The binder covers a mostly helical face of the contact-dependent growth inhibition system immunity protein from Pseudomonadota. Three features dominate this face. One is an acidic stretch with target residues Glu29, Glu30, Glu39, Glu45, Asp46 and Glu48. Another is a shallow patch around target Thr43 and Ser44. The third is the end of the chain, where target Ile107, Phe108 and Leu109 offer greasy side chains and, with Ser110, exposed backbone.

Target sequence: MQNLKEIYISNYKTFDYFVNAYFHQDWREEAKNSEAILELFLTSEDIENIRSLKKDVENIIENEDINQFFTKNVRYFDPKYDFLESGIWQGVSNEAWFKFVDNKLDIFLS

The binder is an antibody Fv, with a heavy-chain and a light-chain variable domain. Residues are numbered sequentially along each chain.

Starting sequence, the first parent sequence: VH: QVQLQQSGADLVRPGASVKLSCTASGFTFTKSYMHWVKQRPEQGLEWIGRIKVSNGETKYAPKFQDKATLTADTSSNTAYLQLSSLTSEDTAVYYCGRQNVLRSWGQGTTLTVSS VL: DIVMTQSQKLMSTSVGDRVSITCKASQIISSSLAWYQQKPGQSPKPLIYLASKRHTGVPDRFTGSGSGTDFTLTINNVQSDDLADYFCLQFRDFPLTFGAGTKLELK

Predicted structure:
Amino acid sequence: MQNLKEIYISNYKTFDYFVNAYFHQDWREEAKNSEAILELFLTSEDIENIRSLKKDVENIIENEDINQFFTKNVRYFDPKYDFLESGIWQGVSNEAWFKFVDNKLDIFLS
Amino acid sequence: QVQLQQSGADLVRPGASVKLSCTASGFTFTKSYMHWVKQRPEQGLEWIGRIKVSNGETKYAPKFQDKATLTADTSSNTAYLQLSSLTSEDTAVYYCGRQNVLRSWGQGTTLTVSS
Amino acid sequence: DIVMTQSQKLMSTSVGDRVSITCKASQIISSSLAWYQQKPGQSPKPLIYLASKRHTGVPDRFTGSGSGTDFTLTINNVQSDDLADYFCLQFRDFPLTFGAGTKLELK
């Protein structure tokens, strides 16, 4: 009935919102890289939404196959081709990217 | 090329209502949060509230909950601030801004409430 | 409400000086702090977001620092064009709140 993408979306509504609203087809017109997108989220969204994203990210890291989850749920962004302006690295694995997001959210919320 | 173009200066009588406008261009209005800020020389900058344009959800500062109404019209890319039961305390410059960090500001609308 | 305090209301300086403008939050806001410049008759101009990140087009001589409750905007090599009012904003929780401002003027 529902495909796996629809099931994952229902379990991680704030992550789904984050991806669809911030990593849309033309997101590179608004930001240089995923760190800049995350900064747009942090400076645009209510703190309760930021806490909800943190919870979703933690649960994804703990409970999901990261590569399968990312491939099915994130259409317009691939961490391999990301450029982190604050860092020196030229791309990361999907797992490293989720841990990066988790850490940035943790610091922001502390 | 982000622009927030606000309506012109307005002079109104006490007890009336007024609706100030802020027309957006250069970004996706429907995916934005639009804010309103009041400025008076002795009171500084005061946040009035914000609207999530995609669904109309609003939040207001407590002192403005019975004074201000925020709306948005996606067909015209315009956010509105309605102020009711005007008094001399409502005389101010009103700004619209976008996103919680107020990364873009309109030019301001001067409202004068005079008996 | 989170109260933002700018203890310096007026600061006198000279071109070429280094000036530090402070802003203190009544509770922890981590990095949810922004700085604005405003000149008479103009709308506020964004300078700094997330406590230390410069907006596009803002000169390198403007730097933001701090986290938690204590924040500083530093202007190195002050130019005459930098003479303005400077406001901090916390965007951690609603209602959003501003500092009262610090006016920077020439000696």

All structures and binding effects here are computed estimates; none has been tested in the laboratory.

## Step 1: heavy-chain 31, 32 and 102

The swaps are glycine in place of heavy-chain Lys31, aspartate in place of heavy-chain Ser32, and methionine in place of heavy-chain Leu102. Lys31, in CDR-H1, lightly grazes target Ala21 and His24. Ser32 and Leu102 have no lasting contact with the target.

The interaction made by this variant is predicted to lose a great deal of strength against the parent sequence, which stays in place. The model gives no reliable placement for the new side chains. A plausible reason is charge: Asp32 adds a negative group to a binder facing an acidic surface.

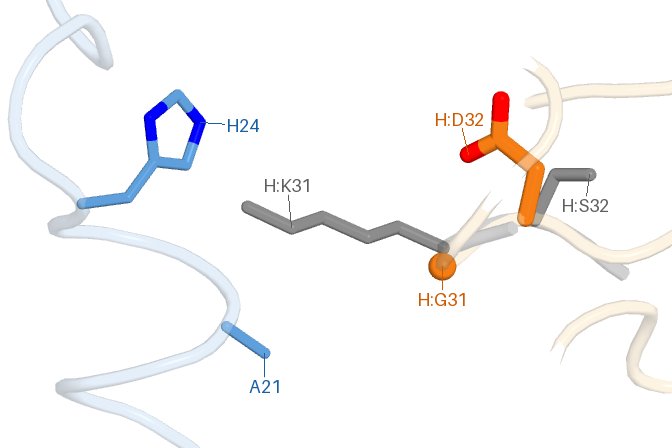
Glycine in place of heavy-chain Lys31 and aspartate in place of heavy-chain Ser32, near target Ala21 and His24, with the old side chains gray, the new ones orange and the target blue; the variant is laid onto the parent's pose. Throughout, dashed lines are the polar contacts of just the one model drawn; some don't hold up in repeat predictions, and the text doesn't count them.

## Step 2: heavy-chain 103, light-chain 28 and 30

Isoleucine goes in place of heavy-chain Arg103, glutamate in place of light-chain Ile28, and aspartate in place of light-chain Ser30. Arg103 brushes target Leu40, and Ile28 brushes target Ser110. Ser30, in CDR-L1, does more: its side chain hydrogen-bonds to the backbone of Ser110.

With these swaps installed, the binder is expected to prove far inferior, and the parent sequence is kept. The docking is too uncertain to read new contacts. Two acidic side chains arriving beside the target's chain end, itself expected to be negative, may repel it.

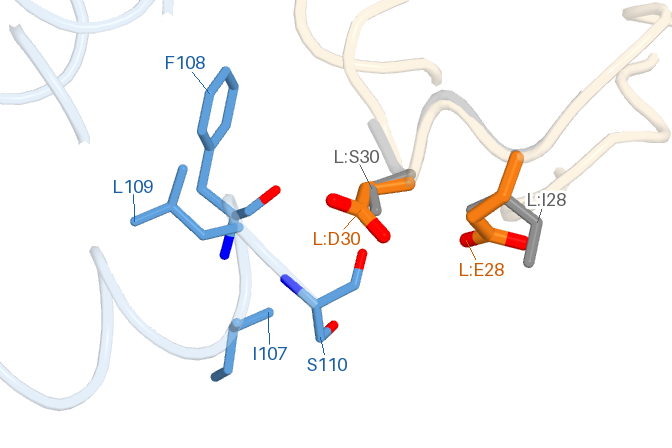
Aspartate in place of light-chain Ser30 and glutamate in place of light-chain Ile28, near target Ile107, Phe108, Leu109 and Ser110, laid onto the parent's pose.

## Step 3: heavy-chain 33 and 101, light-chain 92

Here threonine stands in place of heavy-chain Tyr33, leucine in place of heavy-chain Val101, and serine in place of light-chain Arg92. Tyr33 lies against target Ser44 and Glu45 and hydrogen-bonds to Glu45. Val101 pairs backbone to backbone with target Thr43 and covers it. Arg92 rests on target Ile47 and Leu109 while its side chain hydrogen-bonds to the backbone of Phe108 and Leu109.

The three swaps leave a much weaker binder, by prediction, so the parent sequence is unchanged. No dependable contacts can be read from the model. Threonine and serine are much smaller than the residues they replace, so lost reach and contact area are likely contributors.

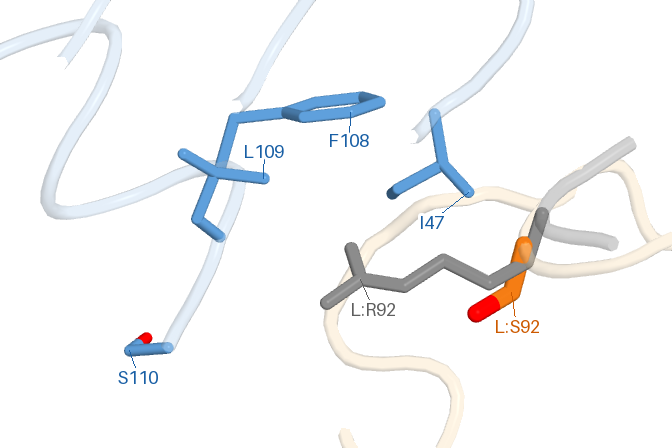
Serine in place of light-chain Arg92, near target Ile47, Phe108, Leu109 and Ser110, laid onto the parent's pose.

## Step 4: heavy-chain 50 and 103, light-chain 92

The swaps are phenylalanine in place of heavy-chain Arg50, histidine in place of heavy-chain Arg103, and glutamate in place of light-chain Arg92. Arg50, in CDR-H2, forms a salt bridge with target Asp46. Arg103 only skims Leu40, while Arg92 holds the backbone of Phe108 and Leu109.

This variant behaves, in the computed ranking, as a badly compromised binder, and the parent sequence carries on. Its interface is not resolved with any confidence. Phenylalanine has no charge with which to answer Asp46, which probably costs something, though the shares of the three swaps cannot be separated.

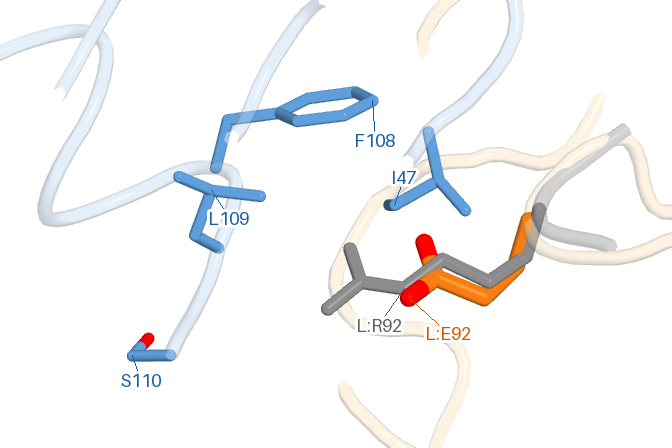
Glutamate in place of light-chain Arg92, near target Ile47, Phe108, Leu109 and Ser110, laid onto the parent's pose.

## Step 5: heavy-chain 31, light-chain 50 and 94

Valine replaces heavy-chain Lys31, tyrosine replaces light-chain Leu50, and asparagine replaces light-chain Phe94. Lys31 makes only passing contact with target Ala21 and His24. Leu50, in CDR-L2, nestles against target Glu39, Thr43 and Phe108, and Phe94, in CDR-L3, lies over target Asp46.

The modelled interaction loses much of its strength against the parent sequence, which remains the base. Where the new side chains sit is unclear. Tyrosine is bulkier than leucine and asparagine smaller than phenylalanine, so either may fit its site poorly.

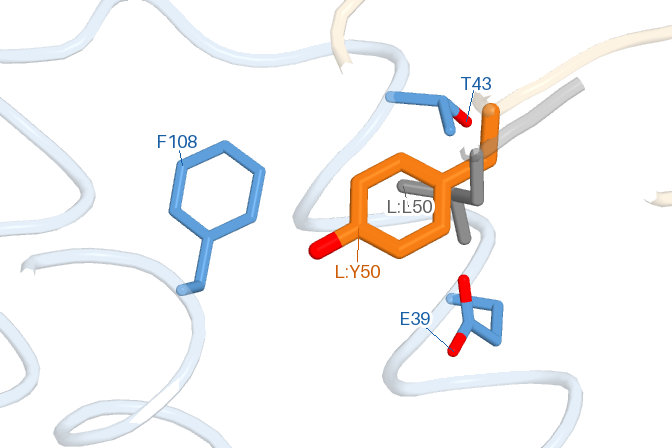
Tyrosine in place of light-chain Leu50, near target Glu39, Thr43 and Phe108.

## Step 6: heavy-chain 100, light-chain 32 and 94

Leucine takes the place of heavy-chain Asn100, lysine that of light-chain Ser32, and leucine that of light-chain Phe94. Asn100, in CDR-H3, pairs backbone to backbone with target Thr43, leans on Ser44, and uses its side chain to hydrogen-bond to the backbone of Glu45. Ser32 is barely in reach of target Phe108; Phe94 covers Asp46.

With this trio in place, the binder is predicted to prove far inferior, and the parent sequence holds. The model does not commit to a binding arrangement. Leucine cannot make the side-chain hydrogen bond that asparagine makes, a likely part of the loss.

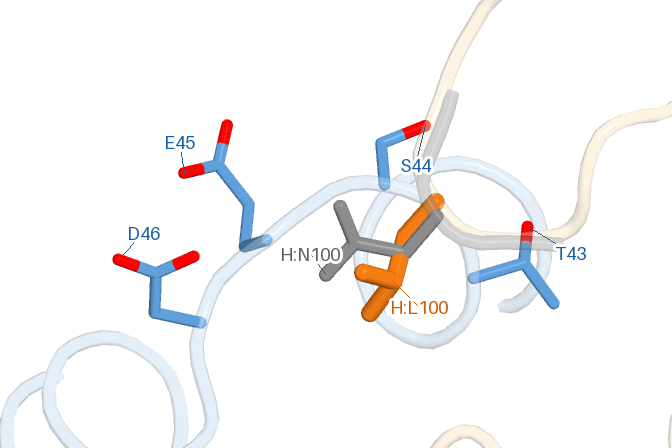
Leucine in place of heavy-chain Asn100, near target Thr43, Ser44, Glu45 and Asp46, laid onto the parent's pose.

## Step 7: heavy-chain 52, light-chain 30 and 91

This step puts glycine in place of heavy-chain Lys52, valine in place of light-chain Ser30, and leucine in place of light-chain Phe91. Lys52 lightly meets target Tyr17. Ser30 hydrogen-bonds to the backbone of Ser110, and Phe91 lies against target Thr43.

The swaps leave what is computed to be a much weaker binder, and the parent sequence is retained. New contacts cannot be assigned. Valine has no polar side-chain group to replace serine's hydrogen bond, which may explain some of the drop.

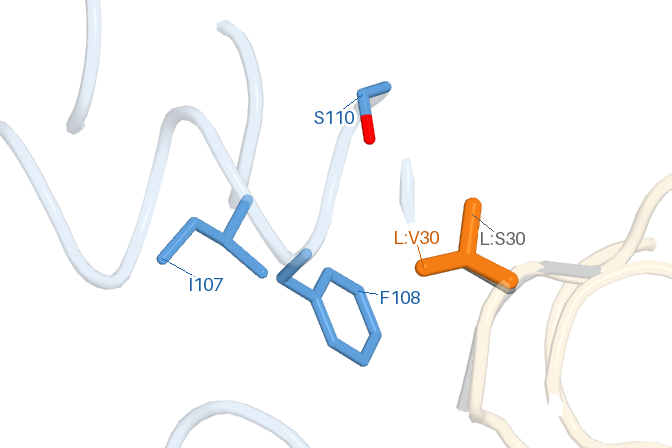
Valine in place of light-chain Ser30, near target Ile107, Phe108 and Ser110, laid onto the parent's pose.

## Step 8: heavy-chain 50, 101 and 103

All three swaps are in the heavy chain: asparagine in place of Arg50, leucine in place of Val101, and lysine in place of Arg103. Arg50 has its salt bridge with target Asp46, Val101 its backbone pairing and packing on Thr43, and Arg103 its slight touch on Leu40.

The variant ranks as a severely compromised binder in the predictions, and the parent sequence goes forward again. Its docking stays unsettled. Asparagine is polar but uncharged, so losing the attraction to Asp46 is a reasonable suspect.

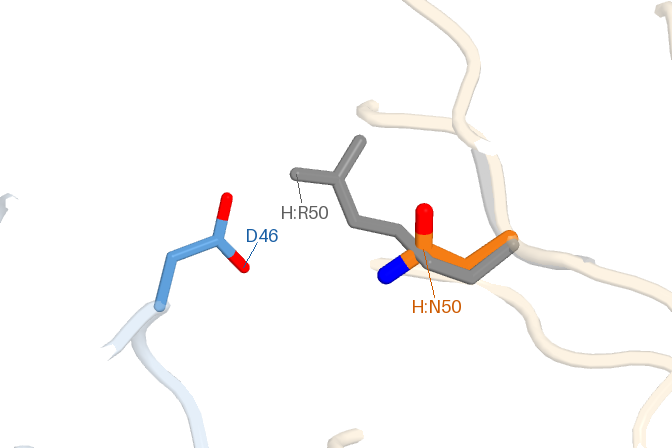
Asparagine in place of heavy-chain Arg50, near target Asp46, laid onto the parent's pose.

## Step 9: heavy-chain 31 and 103, light-chain 91

Glutamate stands in place of heavy-chain Lys31, phenylalanine in place of heavy-chain Arg103, and tyrosine in place of light-chain Phe91. The first two old residues have only fleeting contacts, with Ala21 and His24 and with Leu40. Phe91 packs against target Thr43.

The predicted interaction is far weaker than that of the parent sequence, which is not replaced. No trustworthy interface emerges. Two positive charges disappear and a negative one arrives, a poor trend opposite an acidic target.

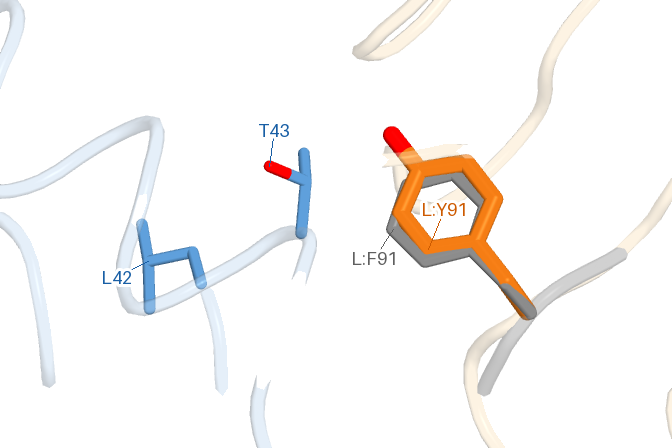
Tyrosine in place of light-chain Phe91, near target Leu42 and Thr43, laid onto the parent's pose.

## Step 10: heavy-chain 31 and 102, light-chain 32

Glycine replaces heavy-chain Lys31, methionine replaces heavy-chain Leu102, and alanine replaces light-chain Ser32. Lys31 grazes Ala21 and His24, Leu102 has no steady partner, and Ser32 scarcely meets target Phe108.

With these swaps the binder is expected to prove superior, by a plain margin, and it becomes the parent sequence. Ala32 now packs on Phe108. Gly31 and Met102 have no steady target contact. Elsewhere, heavy-chain Lys52 settles on Tyr17, heavy-chain Gln99 hydrogen-bonds to Ser44, and light-chain Ser30 adds a hydrogen bond to the backbone of Phe108. Alanine's nonpolar surface suits Phe108, but the gain belongs to the set. Step 1 shares the glycine and methionine swaps, which casts suspicion on its Asp32, unless Ala32 is what rescues the pair.

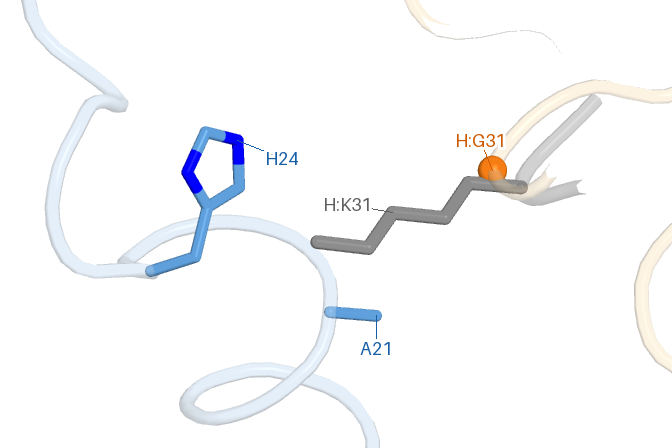
Glycine in place of heavy-chain Lys31, near target Ala21 and His24.

## Step 11: heavy-chain 33, light-chain 92 and 94

The swaps are valine in place of heavy-chain Tyr33, lysine in place of light-chain Arg92, and tyrosine in place of light-chain Phe94. Tyr33 still covers Ser44 and Glu45 and hydrogen-bonds to Glu45. Arg92 now packs on Leu109 and holds the backbone of Phe108 and Leu109, despite sitting near the like charge of target Arg51. Phe94 covers Asp46.

This combination leaves a far weaker binder, on prediction, and the step 10 design remains the parent sequence. The complex is not confidently modelled. Valine lacks tyrosine's hydroxyl and ring, so it probably cannot fill the same role beside Glu45.

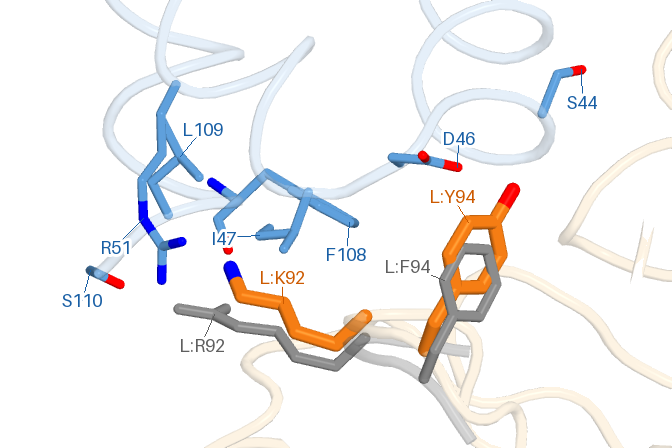
Lysine in place of light-chain Arg92 and tyrosine in place of light-chain Phe94, near target Ser44, Asp46, Ile47, Arg51, Phe108, Leu109 and Ser110, laid onto the parent's pose.

## Step 12: heavy-chain 33 and 59, light-chain 49

Phenylalanine goes in place of heavy-chain Tyr33, methionine in place of heavy-chain Lys59, and asparagine in place of light-chain Tyr49. Tyr33 makes its usual contacts with Ser44 and Glu45. Lys59, in CDR-H2, forms a salt bridge with target Asp46, and the framework residue Tyr49 lightly touches Glu39 and Thr43.

The variant is modelled as a heavily compromised binder, so the parent sequence stays. Its contacts are not reliable enough to describe. Phenylalanine keeps the ring but loses the hydroxyl, and methionine drops a positive charge facing acid; both are likely costs.

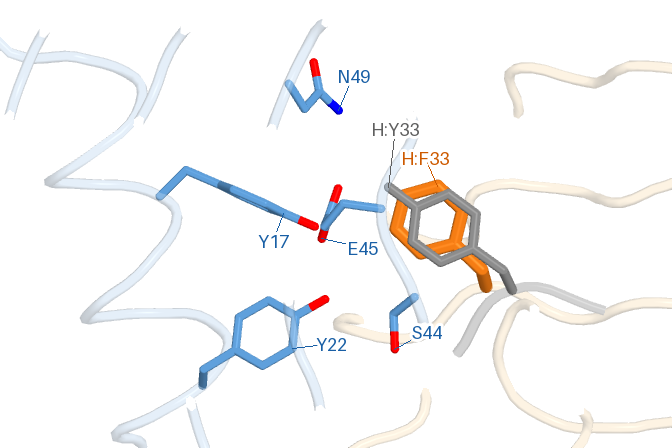
Phenylalanine in place of heavy-chain Tyr33, near target Tyr17, Tyr22, Ser44, Glu45 and Asn49.

## Step 13: light-chain 30, 31 and 92

Three light-chain swaps come together: asparagine in place of Ser30, glutamine in place of Ser31, and tyrosine in place of Arg92. Ser30 hydrogen-bonds to the backbone of Phe108 and Ser110, Ser31 brushes Phe108, and Arg92 grips the backbone of Phe108 and Leu109.

The interaction is predicted to lose much strength against the parent sequence, which is kept. This time the contacts can be read. Asn30 hydrogen-bonds to the backbone of Phe108 and Leu109, Gln31 skims Ile107 and Phe108, and Tyr92 packs on Ile47. But the binder shifts, and heavy-chain Val101 loses its backbone pairing with Thr43, light-chain Lys53 its packing on Glu39, and light-chain Phe91 its packing on Phe108. Losing Arg92's hold on the chain end may allow the shift.

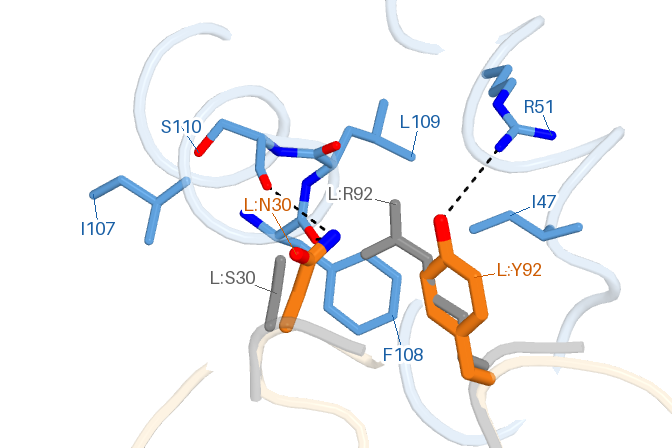
Tyrosine in place of light-chain Arg92 and asparagine in place of light-chain Ser30, near target Ile47, Arg51, Ile107, Phe108, Leu109 and Ser110.

## Step 14: heavy-chain 33 and 101, light-chain 92

Asparagine is introduced three times, in place of heavy-chain Tyr33, heavy-chain Val101 and light-chain Arg92. These residues serve Ser44 and Glu45, Thr43, and the Phe108–Leu109 backbone, respectively.

With all three installed, the binder is expected to prove far inferior; the parent sequence is unchanged. Asn33 hydrogen-bonds to the backbone of Ser44, Asn101 packs on Thr43 without the backbone pairing, and Asn92 merely grazes Ile47. Light-chain Ser30 gains packing on Leu109 and light-chain Tyr49 a hydrogen bond to Glu39, while heavy-chain Lys52 and Gln99 lose their packing on Tyr17 and Ser44, and Ser30 its bond to Ser110. Asparagine is probably too short to replace tyrosine or arginine here.

## Step 15: heavy-chain 33 and 103, light-chain 94

Glutamine takes the place of heavy-chain Tyr33, lysine that of heavy-chain Arg103, and tyrosine that of light-chain Phe94. Tyr33 contacts Ser44 and Glu45, Arg103 just reaches Leu40, and Phe94 lies on Asp46.

The result is a much weaker binder in the predictions, and the parent sequence persists. The model offers no firm pose. Glutamine can hydrogen-bond but has no aromatic ring, so lost packing at position 33 is a fair inference.

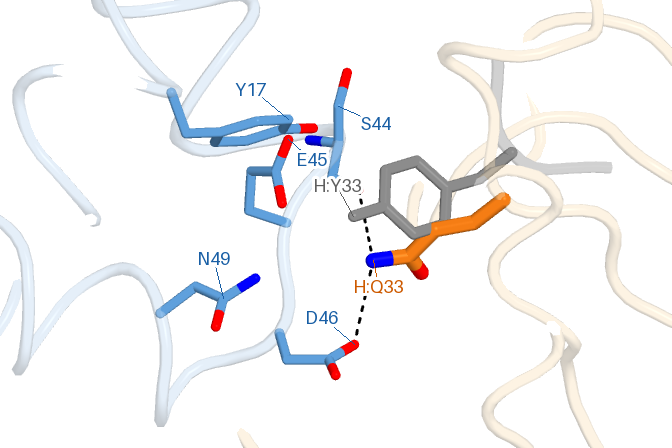
Glutamine in place of heavy-chain Tyr33, near target Tyr17, Ser44, Glu45, Asp46 and Asn49.

## Step 16: heavy-chain 33, light-chain 32 and 49

The swaps are phenylalanine in place of heavy-chain Tyr33, proline in place of light-chain Ala32, and arginine in place of light-chain Tyr49. Tyr33 bonds to Glu45, Ala32 packs on Phe108, and Tyr49 has slight contact with Glu39 and Thr43.

The variant behaves as a badly compromised binder by computation, and the parent sequence survives. Its interface is left undefined. The missing hydroxyl at position 33 is one likely cost; proline's rigid backbone in CDR-L1 could be another.

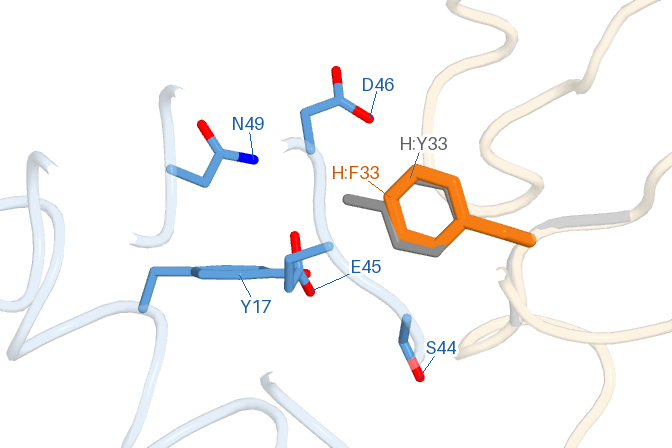
Phenylalanine in place of heavy-chain Tyr33, near target Tyr17, Ser44, Glu45, Asp46 and Asn49, laid onto the parent's pose.

## Step 17: light-chain 30, 32 and 92

Glycine replaces light-chain Ser30, serine replaces light-chain Ala32, and tyrosine replaces light-chain Arg92. All three old residues serve the target's chain end: Ser30 and Arg92 through hydrogen bonds to its backbone, Ala32 by packing on Phe108.

The predicted interaction is far weaker than the parent sequence's, so nothing is carried forward. New contacts remain uncertain. Glycine has no side chain to hydrogen-bond with, and tyrosine lacks arginine's charge and reach, so a looser hold on the chain end is likely.

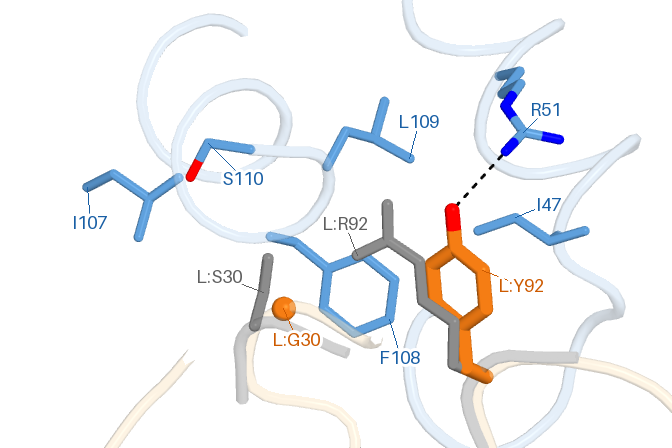
Tyrosine in place of light-chain Arg92 and glycine in place of light-chain Ser30, near target Ile47, Arg51, Ile107, Phe108, Leu109 and Ser110.

## Step 18: heavy-chain 31, 53 and 55

Alanine goes in place of heavy-chain Gly31, methionine in place of heavy-chain Val53, and aspartate in place of heavy-chain Asn55. None of the old residues has a steady target contact.

With these swaps the binder is predicted to prove superior, again by a plain margin, and it becomes the parent sequence. Ala31 packs on target Tyr22, and heavy-chain Phe29 gains packing on His24 and Glu30. Alanine's small nonpolar side chain plausibly helps at Tyr22. Met53 and Asp55 still touch nothing steadily, so the contacts do not reveal what they contribute.

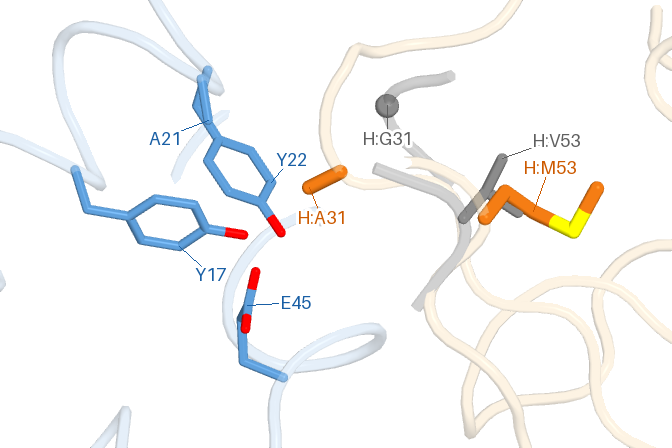
Alanine in place of heavy-chain Gly31 and methionine in place of heavy-chain Val53, near target Tyr17, Ala21, Tyr22 and Glu45.

The step 18 design is the overall best, predicted to be far better than the start. It differs by heavy-chain Ala31, Met53, Asp55 and Met102, and light-chain Ala32.

Final sequence: VH: QVQLQQSGADLVRPGASVKLSCTASGFTFTASYMHWVKQRPEQGLEWIGRIKMSDGETKYAPKFQDKATLTADTSSNTAYLQLSSLTSEDTAVYYCGRQNVMRSWGQGTTLTVSS VL: DIVMTQSQKLMSTSVGDRVSITCKASQIISSALAWYQQKPGQSPKPLIYLASKRHTGVPDRFTGSGSGTDFTLTINNVQSDDLADYFCLQFRDFPLTFGAGTKLELK

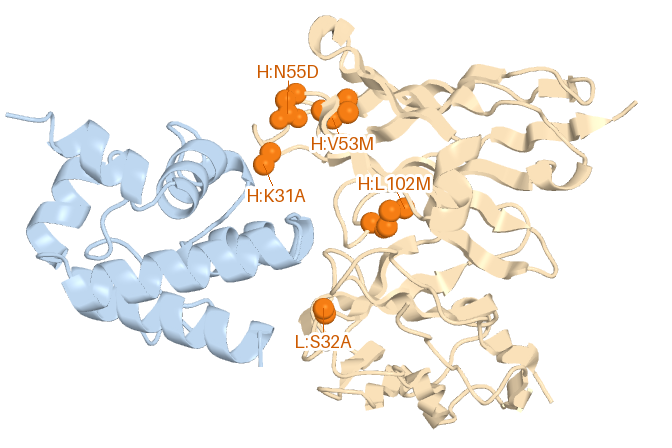
The whole final complex, with the target pale blue, the binder pale orange, and the side chains that differ from the start shown as orange spheres.

## What this target wants from a binder

The predictions favor an aromatic residue with a hydroxyl at heavy-chain 33. Tyrosine packs on Ser44 and bonds to Glu45, and every set replacing it, even with phenylalanine, falls far behind. They also favor positive charge opposite the acidic stretch: heavy-chain Arg50 with Asp46, Lys59 with Glu48 in the final model, and light-chain Lys53 with Glu39. Lys53 is never swapped, so its importance is inferred from contacts alone.

At the center, heavy-chain Asn100 and Val101 pair with the backbone of Thr43, and sets that change either do badly. At the chain end, the predictions favor light-chain Arg92, a small polar Ser30, and a small nonpolar Ala32 against Phe108. Lysine does not rescue position 92 in the one set that tries it, so charge alone seems insufficient. Leu50, Phe91 and Phe94 supply light-chain packing, and no set replacing them does well.

Heavy-chain 31 favors a small residue: glycine and then alanine appear in the improved sets, while valine and glutamate appear only in poor ones. What to avoid is added negative charge near the acidic stretch or the chain end, and short or purely greasy replacements for the hydrogen-bonding residues. Asp55, away from steady contact, shows that acid is not excluded everywhere. Since swaps always come in threes, each of these lessons is a leaning, not a proof.